User: The target is an SGNH/GDSL hydrolase family protein from Staphylococcus.

Target sequence: MKKNYYDLLICQLSTNDSRFKKALGEISLDYDLENFNIETTIGAMEYIISYAKNTWNTPVLFYTCIRKSDPYYEHLINVLYKLKDKWDIEILDVWNNPEANELKKYDNTLFADDAHPTLKGYRYVYFPLFKEKIKCIFS

Starting minibinder sequence: DEEEEEFEIRVGGEEFRVRIFRDDDRVVAIAFVLLMVELVDYLRDNGFDGRRFVVFFNFRVRRRGEDVVVPVVVFLNVRRRRR

Modelled complex:
């Protein structure tokens, strides 16, 4: 019997200071937790997805963040879409959302820096998008 | 492999189970949970009561003159309204 520990796991696609301690890595060719290199960013992402799906029997939603142009983040977003093909995860792509980017442009209280929302940023930019995406996922 | 702390927060008739990785991150986690009440009310009003969520967040805070990112995990059950 599969055990549904949770109905949805929501993860942020993060590129903050902690990533400088890890190599980026690559998507594994297989599906076994033991083969993911959790010392790499991508390997750790895949480990989380695999664990949630195989141990918790829980669907996974990754969301991307509005931030200044960053080739490493753009690469990670591309990886995320490949992980969607491999694992059938859900993606809320705020990075590419035009309304969200307009809000950041015109209200500088929504973000503490180029990448990190304030509590207002979560309230006015991210949570409305979460509401709609969660509704779609569970419909 | 890190020191973890789990605690419960009750606000607006909601119960949140919160996991942090450092003791001094509790205030940030509480502030975010208070903000999440609006999201939870929306979910309840749209028929998602009884659903269980795990949410990973990263917050930016200034600590010891430096900006640091604080990871927080929130476990929540969207409960029916009780009156």
């Amino acid at each position: 019997m599969k055990k549904n520990y949770y109905d949805l796991l929501i993860c942020q696609l993060s590129t903050n200071d902690s990533r400088f301690k890890k190599a980026l890595g690559e998507i594994s060719l297989d599906y076994d937790l033991e083969n993911f290199n959790i010392e790499t960013t991508i390997g750790a992402m895949e480990y989380i997805i695999s664990y949630a799906k195989n141990t918790w029997n829980t669907p996974v939603l990754f969301y991307t963040c509005i931030r200044k142009s960053d080739p490493y983040y753009e690469h990670l977003i591309n990886v995320l879409y490949k992980l969607k093909d491999k694992w059938d995860i859900e993606i809320l792509d705020v990075w590419n959302n035009p309304e969200a980017n307009e809000l950041k442009k015109y209200d500088n209280t929504l973000f503490a820096d180029d990448a990190h929302p304030t509590l207002k940023g979560y309230r006015y930019v991210y949570f409305p998008l979460f509401k709609e995406k969660i509704k779609c996922i569970f419909s | 492999d890190e020191e973890e702390e789990e605690f419960e927060i009750r606000v607006g008739g909601e119960e949140f189970r919160v996991r942090i990785f450092r003791d001094d991150d509790r205030v940030v986690a509480i502030a975010f949970v208070l903000l999440m009440v609006e999201l939870v009310d929306y979910l309840r009003d749209n028929g998602f009561d009884g659903r269980r969520f795990v949410v990973f967040f990263n917050f930016r805070v200034r600590r010891r003159g430096e900006d640091v990112v604080v990871p927080v995990v929130v476990f929540l059950n969207v409960r029916r309204r009780r009156r």

Expert: All structures and effects on binding here are computed predictions, not measurements.

User: Could swapping the binder's Phe75 to Pro and Asn77 to Arg weaken the interaction with the target?

Expert: Unlikely; it is predicted to stay similar. Both positions lie in the binder's fourth strand. Neither the start nor this mutant docks convincingly, so there are no reliable contacts to compare. The start remains the running best.

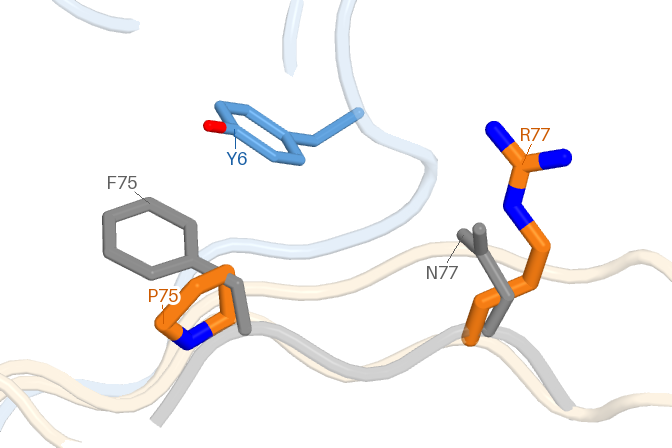
Phe75 to Pro and Asn77 to Arg near target Tyr6, with old side chains gray, new ones orange and target residues blue. Only one of the repeated predictions is pictured each time, with dashes for its possible hydrogen bonds; the text follows the consensus of the predictions, so the two can differ.

User: Could Ala31 to Arg together with Val69 to Ser give the binder a tighter hold?

Expert: Yes, a tighter hold is predicted, and the binder now settles into a credible position. Arg31, in its helix, finds no consistent partner, while Ser69, in the fourth strand, only grazes target Asn16. These contacts hardly explain the gain, and neither swap can be credited alone. Both are carried forward in the new running best.

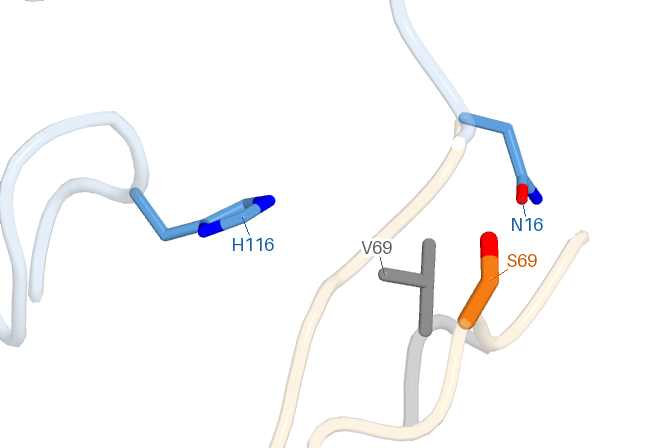
Val69 to Ser, with target Asn16 and His116.

User: Would Arg52 to Ile be considered an affinity-maturing change?

Expert: No, it erodes predicted affinity. Arg52, in the binder's third strand, hydrogen-bonds to the backbone of target Asn4 and Tyr5, rests against Tyr6, and holds Asp7 through a salt bridge and backbone bonds. With Ile, the docking becomes uncertain again. A branched, nonpolar side chain may be a poor match for this polar loop.

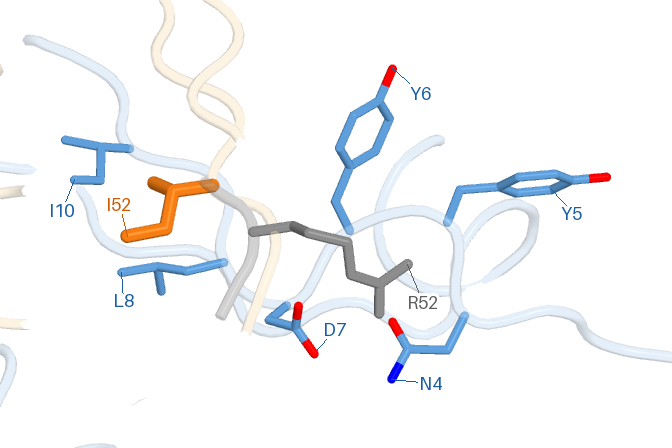
Arg52 to Ile, with target Asn4, Tyr5, Tyr6, Asp7, Leu8 and Ile10.

User: Is the Arg52 to Gln mutant predicted to be the better binder?

Expert: No, it is predicted to be comparable, so Arg stays. Gln gives up the salt bridge and the bonds to target Asn4 and Tyr5, but keeps the Tyr6 contact and the backbone bonds with Asp7. Elsewhere, binder Leu39 leaves target Phe127. The positive charge at position 52 seems dispensable.

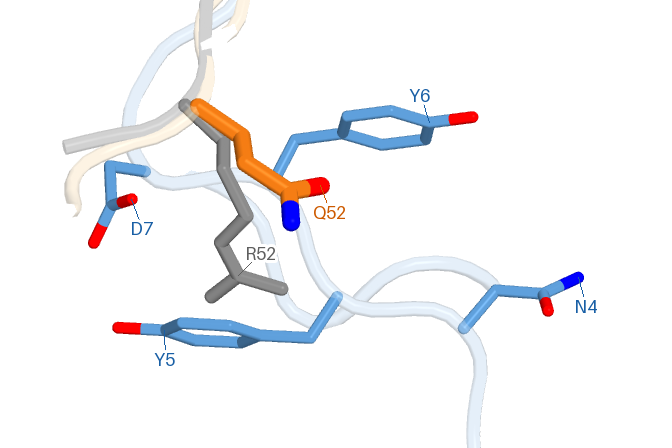
Arg52 to Gln, with target Asn4, Tyr5, Tyr6 and Asp7.

User: Could Arg52 to Ser weaken the interaction?

Expert: Unlikely; modelled binding stays similar, and Arg again stays. Ser cannot reach target Tyr6, but it hydrogen-bonds to Asp7 and pairs its backbone with Asp7 and Leu8. Binder Asn58 also gains a backbone bond to target Gln12. Taken together, the swaps at 52 suggest that polarity and backbone pairing matter more than length or charge.

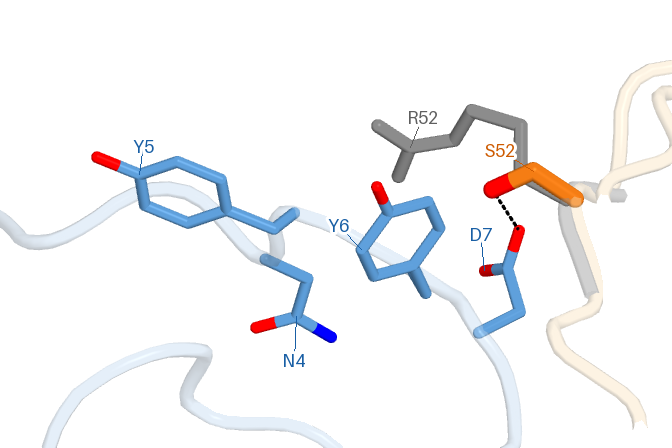
Arg52 to Ser, with target Asn4, Tyr5, Tyr6 and Asp7.

User: Could Phe59 to Leu tighten the hold?

Expert: No, the predicted hold stays similar. In the third strand, Phe59 only brushes target Tyr122, whereas Leu sits more fully against it. Binder Asn58 again picks up the bond to target Gln12. Either hydrophobic side chain apparently serves, and the running best is unchanged.

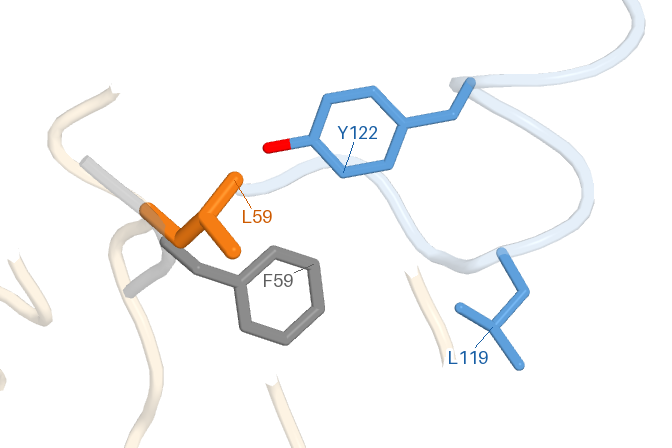
Phe59 to Leu, with target Leu119 and Tyr122.

User: Would Asn46 to Asp mature affinity?

Expert: No, computed affinity stays flat, so Asn is kept. This helix residue has no lasting target contact in the running best. Asp forms a salt bridge with target Lys131, but binder Leu39 loses its contact with that same lysine. The gain and loss may cancel, and exposed salt bridges often add little because water competes for the charges.

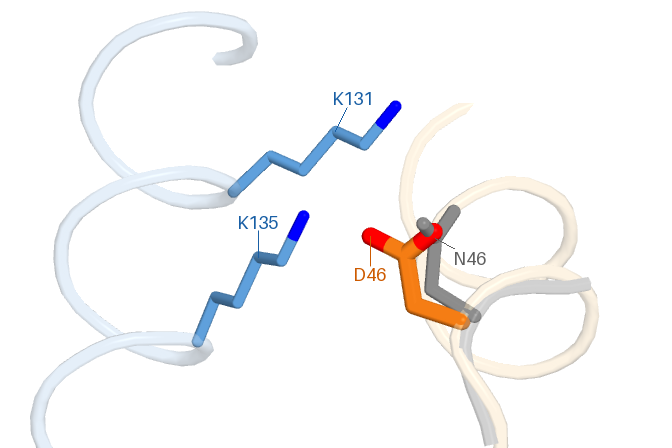
Asn46 to Asp, with target Lys131 and Lys135.

User: Is Phe53 to Leu predicted to make a better binder?

Expert: Yes, it is predicted to be far better. This third-strand residue nestles among target Leu8, Ile134 and Phe138 both before and after the swap. The new contacts come from the binder's helix: Arg31 meets target Leu119, Met36 meets Phe127, and Leu39 meets Ile134. The smaller Leu plausibly fills the same hydrophobic patch while letting the helix seat more closely. This mutant becomes the running best.

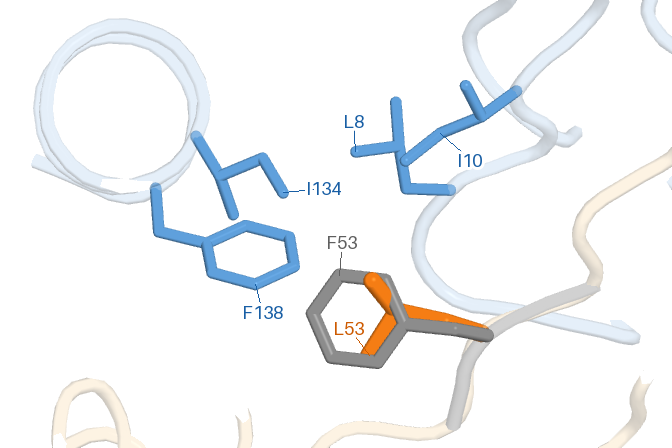
Phe53 to Leu, with target Leu8, Ile10, Ile134 and Phe138.

User: Could Leu34 to Gln weaken the interaction?

Expert: Unlikely; it is predicted to strengthen it. Neither residue at this helix position touches the target consistently, so the contacts offer no explanation. A polar side chain might simply suit a spot away from the interface. Gln34 joins the running best.

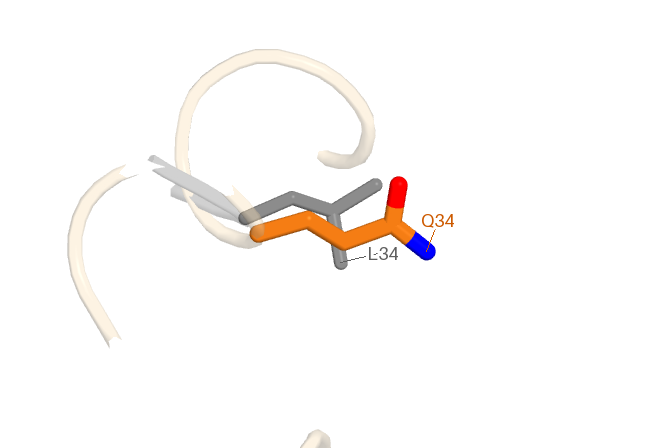
Leu34 to Gln, with no target residue near enough to be drawn.

User: Could Val54 to Leu plus Asn58 to Tyr give a tighter hold?

Expert: No, a much looser hold is predicted. Both sit in the third strand. Leu54 retains Val's contacts with target Tyr6 and Leu9 and its backbone pairing with Leu8 and Ile10, and adds target Trp56. Asn58 hydrogen-bonds to target Ser14 and Asn16; Tyr lies against both and bonds to Asn16 and, through a backbone bond, Tyr122, but no longer to Ser14.

Binder Arg60 also loses its bond to target His116, while binder Asp67 moves away from the like-charged target Asp113. This mutant alone cannot show which swap is responsible, and both are dropped.

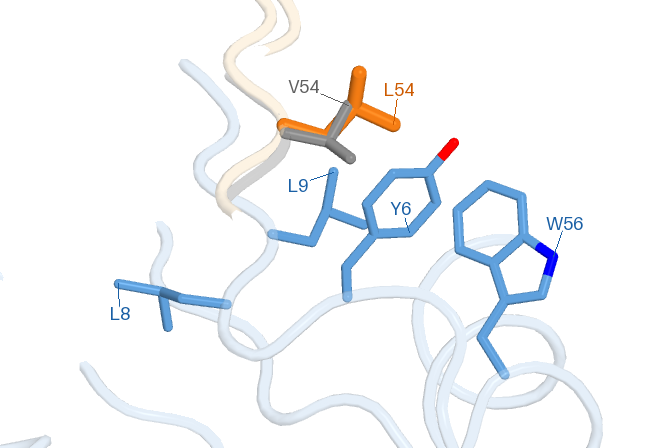
Val54 to Leu, with target Tyr6, Leu8, Leu9 and Trp56.

User: Would Leu35 to Phe count as affinity-maturing?

Expert: No, predicted affinity erodes. Leu35, in the binder's helix, fits against target Leu119, Arg123 and Phe127. Phe keeps Phe127 but trades the others for Tyr122, Tyr126 and Phe130.

Contacts change along the helix: binder Gln34 gains target Leu119, and binder Leu39 and Tyr42 gain Phe127. Meanwhile, binder Met36, Leu39 and Tyr42 lose target Phe127, Lys131 and Lys135, respectively. Aromatic neighbors look inviting, but the ring probably nudges the helix out of its preferred seat.

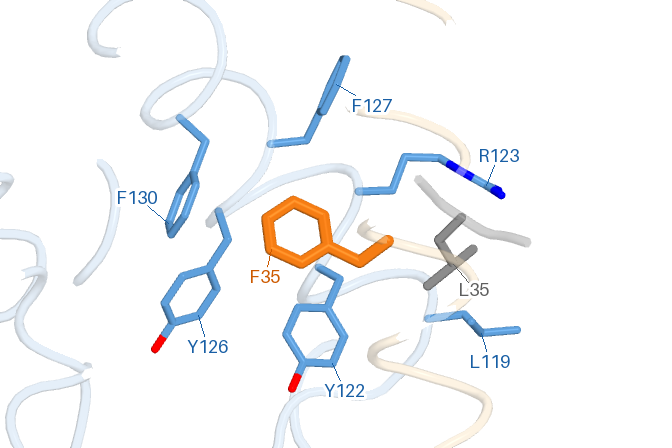
Leu35 to Phe, with target Leu119, Tyr122, Arg123, Tyr126, Phe127 and Phe130.

User: Is the Tyr42 to Phe mutant expected to bind better?

Expert: No, it is predicted to be comparable, and Tyr stays. Either ring extends from the helix to lie against target Lys131 and Lys135. Lysine's long hydrocarbon stem makes a good surface for a ring, and the hydroxyl appears to contribute little.

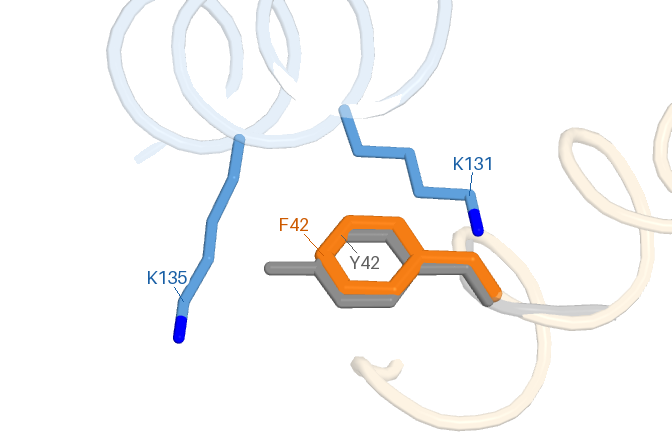
Tyr42 to Phe, with target Lys131 and Lys135.

User: Could Asp67 to Glu weaken the interaction?

Expert: Yes, the predictions say it likely does. Both acids, in the fourth strand, sit near the negatively charged target Asp113. With Glu, binder Phe56 also loses touch with target Cys11. The longer side chain may make the repulsion harder to avoid, though the contacts do not establish that. Asp is retained.

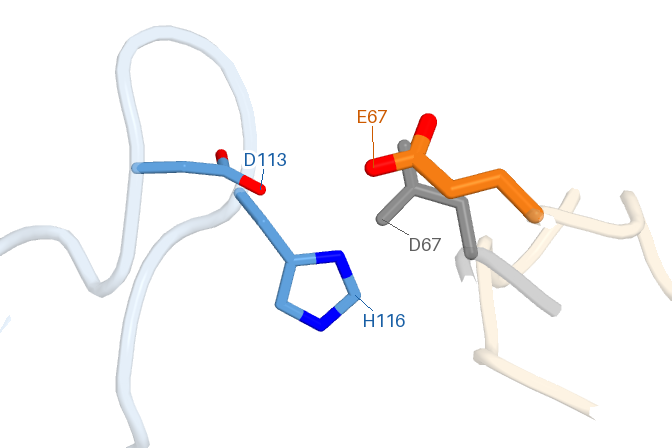
Asp67 to Glu, with target Asp113 and His116.

User: Could Asn58 to Tyr on its own tighten the hold?

Expert: No, the modelled hold is looser. Asn's hydrogen bonds to target Ser14 and Asn16 disappear, and Tyr only skims Gln12 and Asn16. A compact amide seems to fit this polar loop better than a bulky ring.

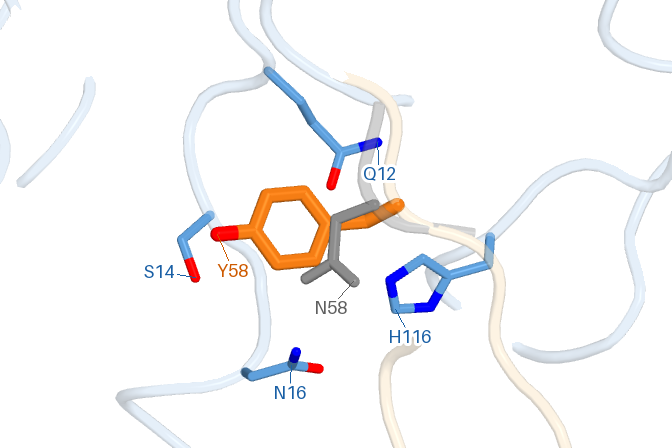
Asn58 to Tyr, with target Gln12, Ser14, Asn16 and His116.

User: Would Asn58 to Tyr combined with Arg60 to Val mature affinity?

Expert: No, predicted affinity falls sharply. Tyr58 lies against target Gln12 and Ser14 and makes a backbone bond to Gln12, but loses Asn's hydrogen bonds. Further along the strand, Arg60 touches target Asn16 and hydrogen-bonds to His116; Val merely rests against His116.

Binder Phe56 and Phe57 gain contacts with target Gln12, and binder Leu43 with target Phe138, while binder Phe56 leaves target Leu9. The drop exceeds that for Tyr58 alone, suggesting that Arg60's reach and hydrogen bonding help, at least in this background.

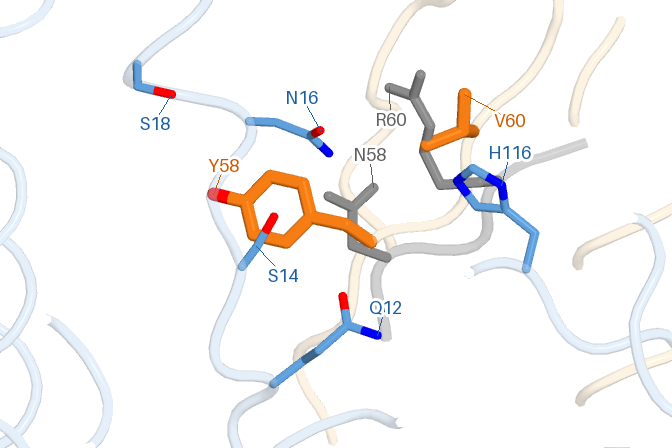
Asn58 to Tyr and Arg60 to Val, with target Gln12, Ser14, Asn16, Ser18 and His116.

User: Is the mutant with Leu35 to Phe and Val54 to Leu predicted to bind better?

Expert: No, it is predicted to be worse. Phe35 again turns toward the target's aromatic cluster, Leu54 again adds target Trp56, and the binder shifts position. Binder Val28 reaches target His116, and binder Arg31 reaches Thr118 and Tyr122. However, binder Met36, Leu39 and Tyr42 lose the same contacts as with Phe35 alone, so Leu54 does not rescue that swap.

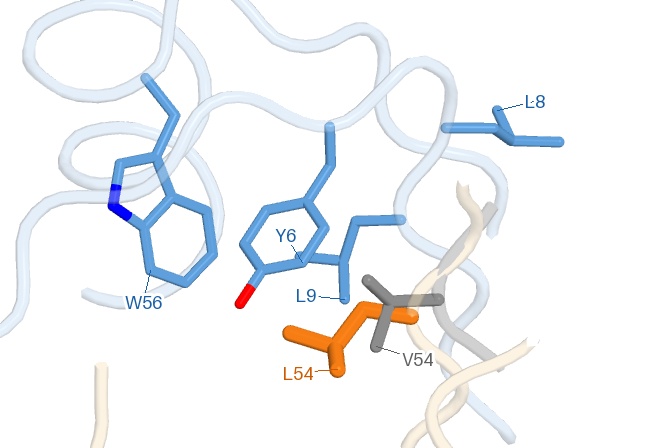
Val54 to Leu, with target Tyr6, Leu8, Leu9 and Trp56.

User: Could Val54 to Leu by itself weaken the interaction?

Expert: Yes, weaker binding is predicted. Leu keeps Val's side-chain contacts and backbone pairing and adds target Trp56, so lost contacts do not explain it. Val's branching next to the backbone favors strands, and Leu may be less suited to that shape or slightly too large.

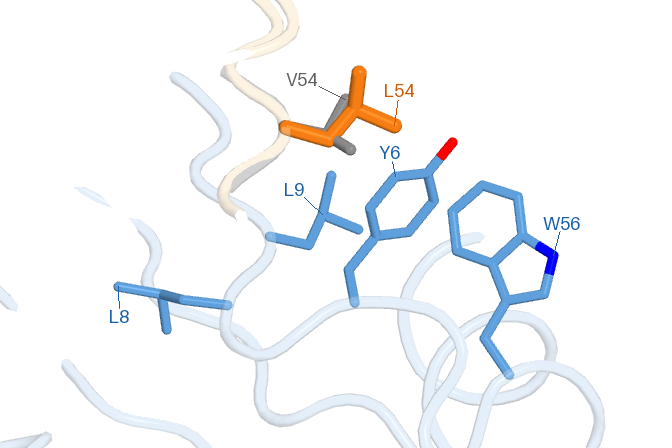
Val54 to Leu, with target Tyr6, Leu8, Leu9 and Trp56.

User: Which design comes out best overall?

Expert: It is the one carrying Ala31 to Arg, Leu34 to Gln, Phe53 to Leu and Val69 to Ser. It has a confidently modelled interface and is predicted to bind far better than the start.

Final sequence: DEEEEEFEIRVGGEEFRVRIFRDDDRVVAIRFVQLMVELVDYLRDNGFDGRRLVVFFNFRVRRRGEDVSVPVVVFLNVRRRRR

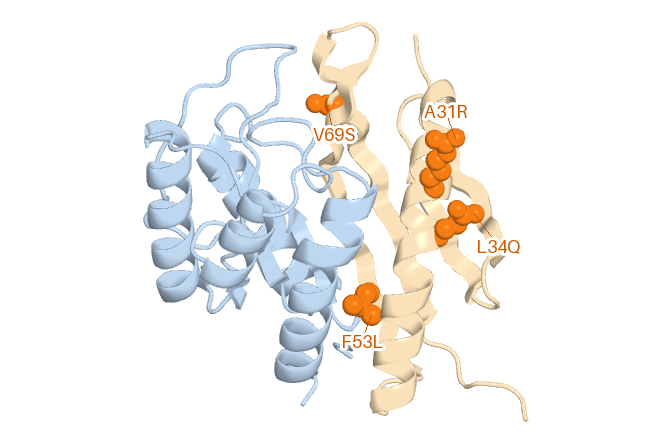
The final complex, with the target pale blue, the binder pale orange and side chains that differ from the start as orange spheres.

User: What does this target want from a binder?

Expert: The predictions favor a strand that pairs its backbone with the target from Asp7 to Ile10, using binder positions 52, 54 and 56. They prefer a polar residue at 52, Leu at 53 against target Leu8, Ile134 and Phe138, and compact Val at 54. Further along, they favor Asn58 for target Ser14 and Asn16, Phe or Leu at 59 for Tyr122, and probably Arg60 for His116.

They also favor a helix that covers the target from Leu119 to Lys135 with hydrophobic binder residues Phe32, Leu35, Met36, Leu39 and Leu43, and either Tyr or Phe at 42. Of those first five, only Leu35 is probed by a swap. Salt bridges flank the modelled interface, from binder Glu38 to target Arg123 and binder Arg62 to target Asp113. Away from the target, Gln is preferred over Leu at 34.

The changes to avoid, by these predictions, are Ile at 52, Glu at 67 and extra bulk at 35, 53, 54 or 58, even where a larger side chain reaches new partners.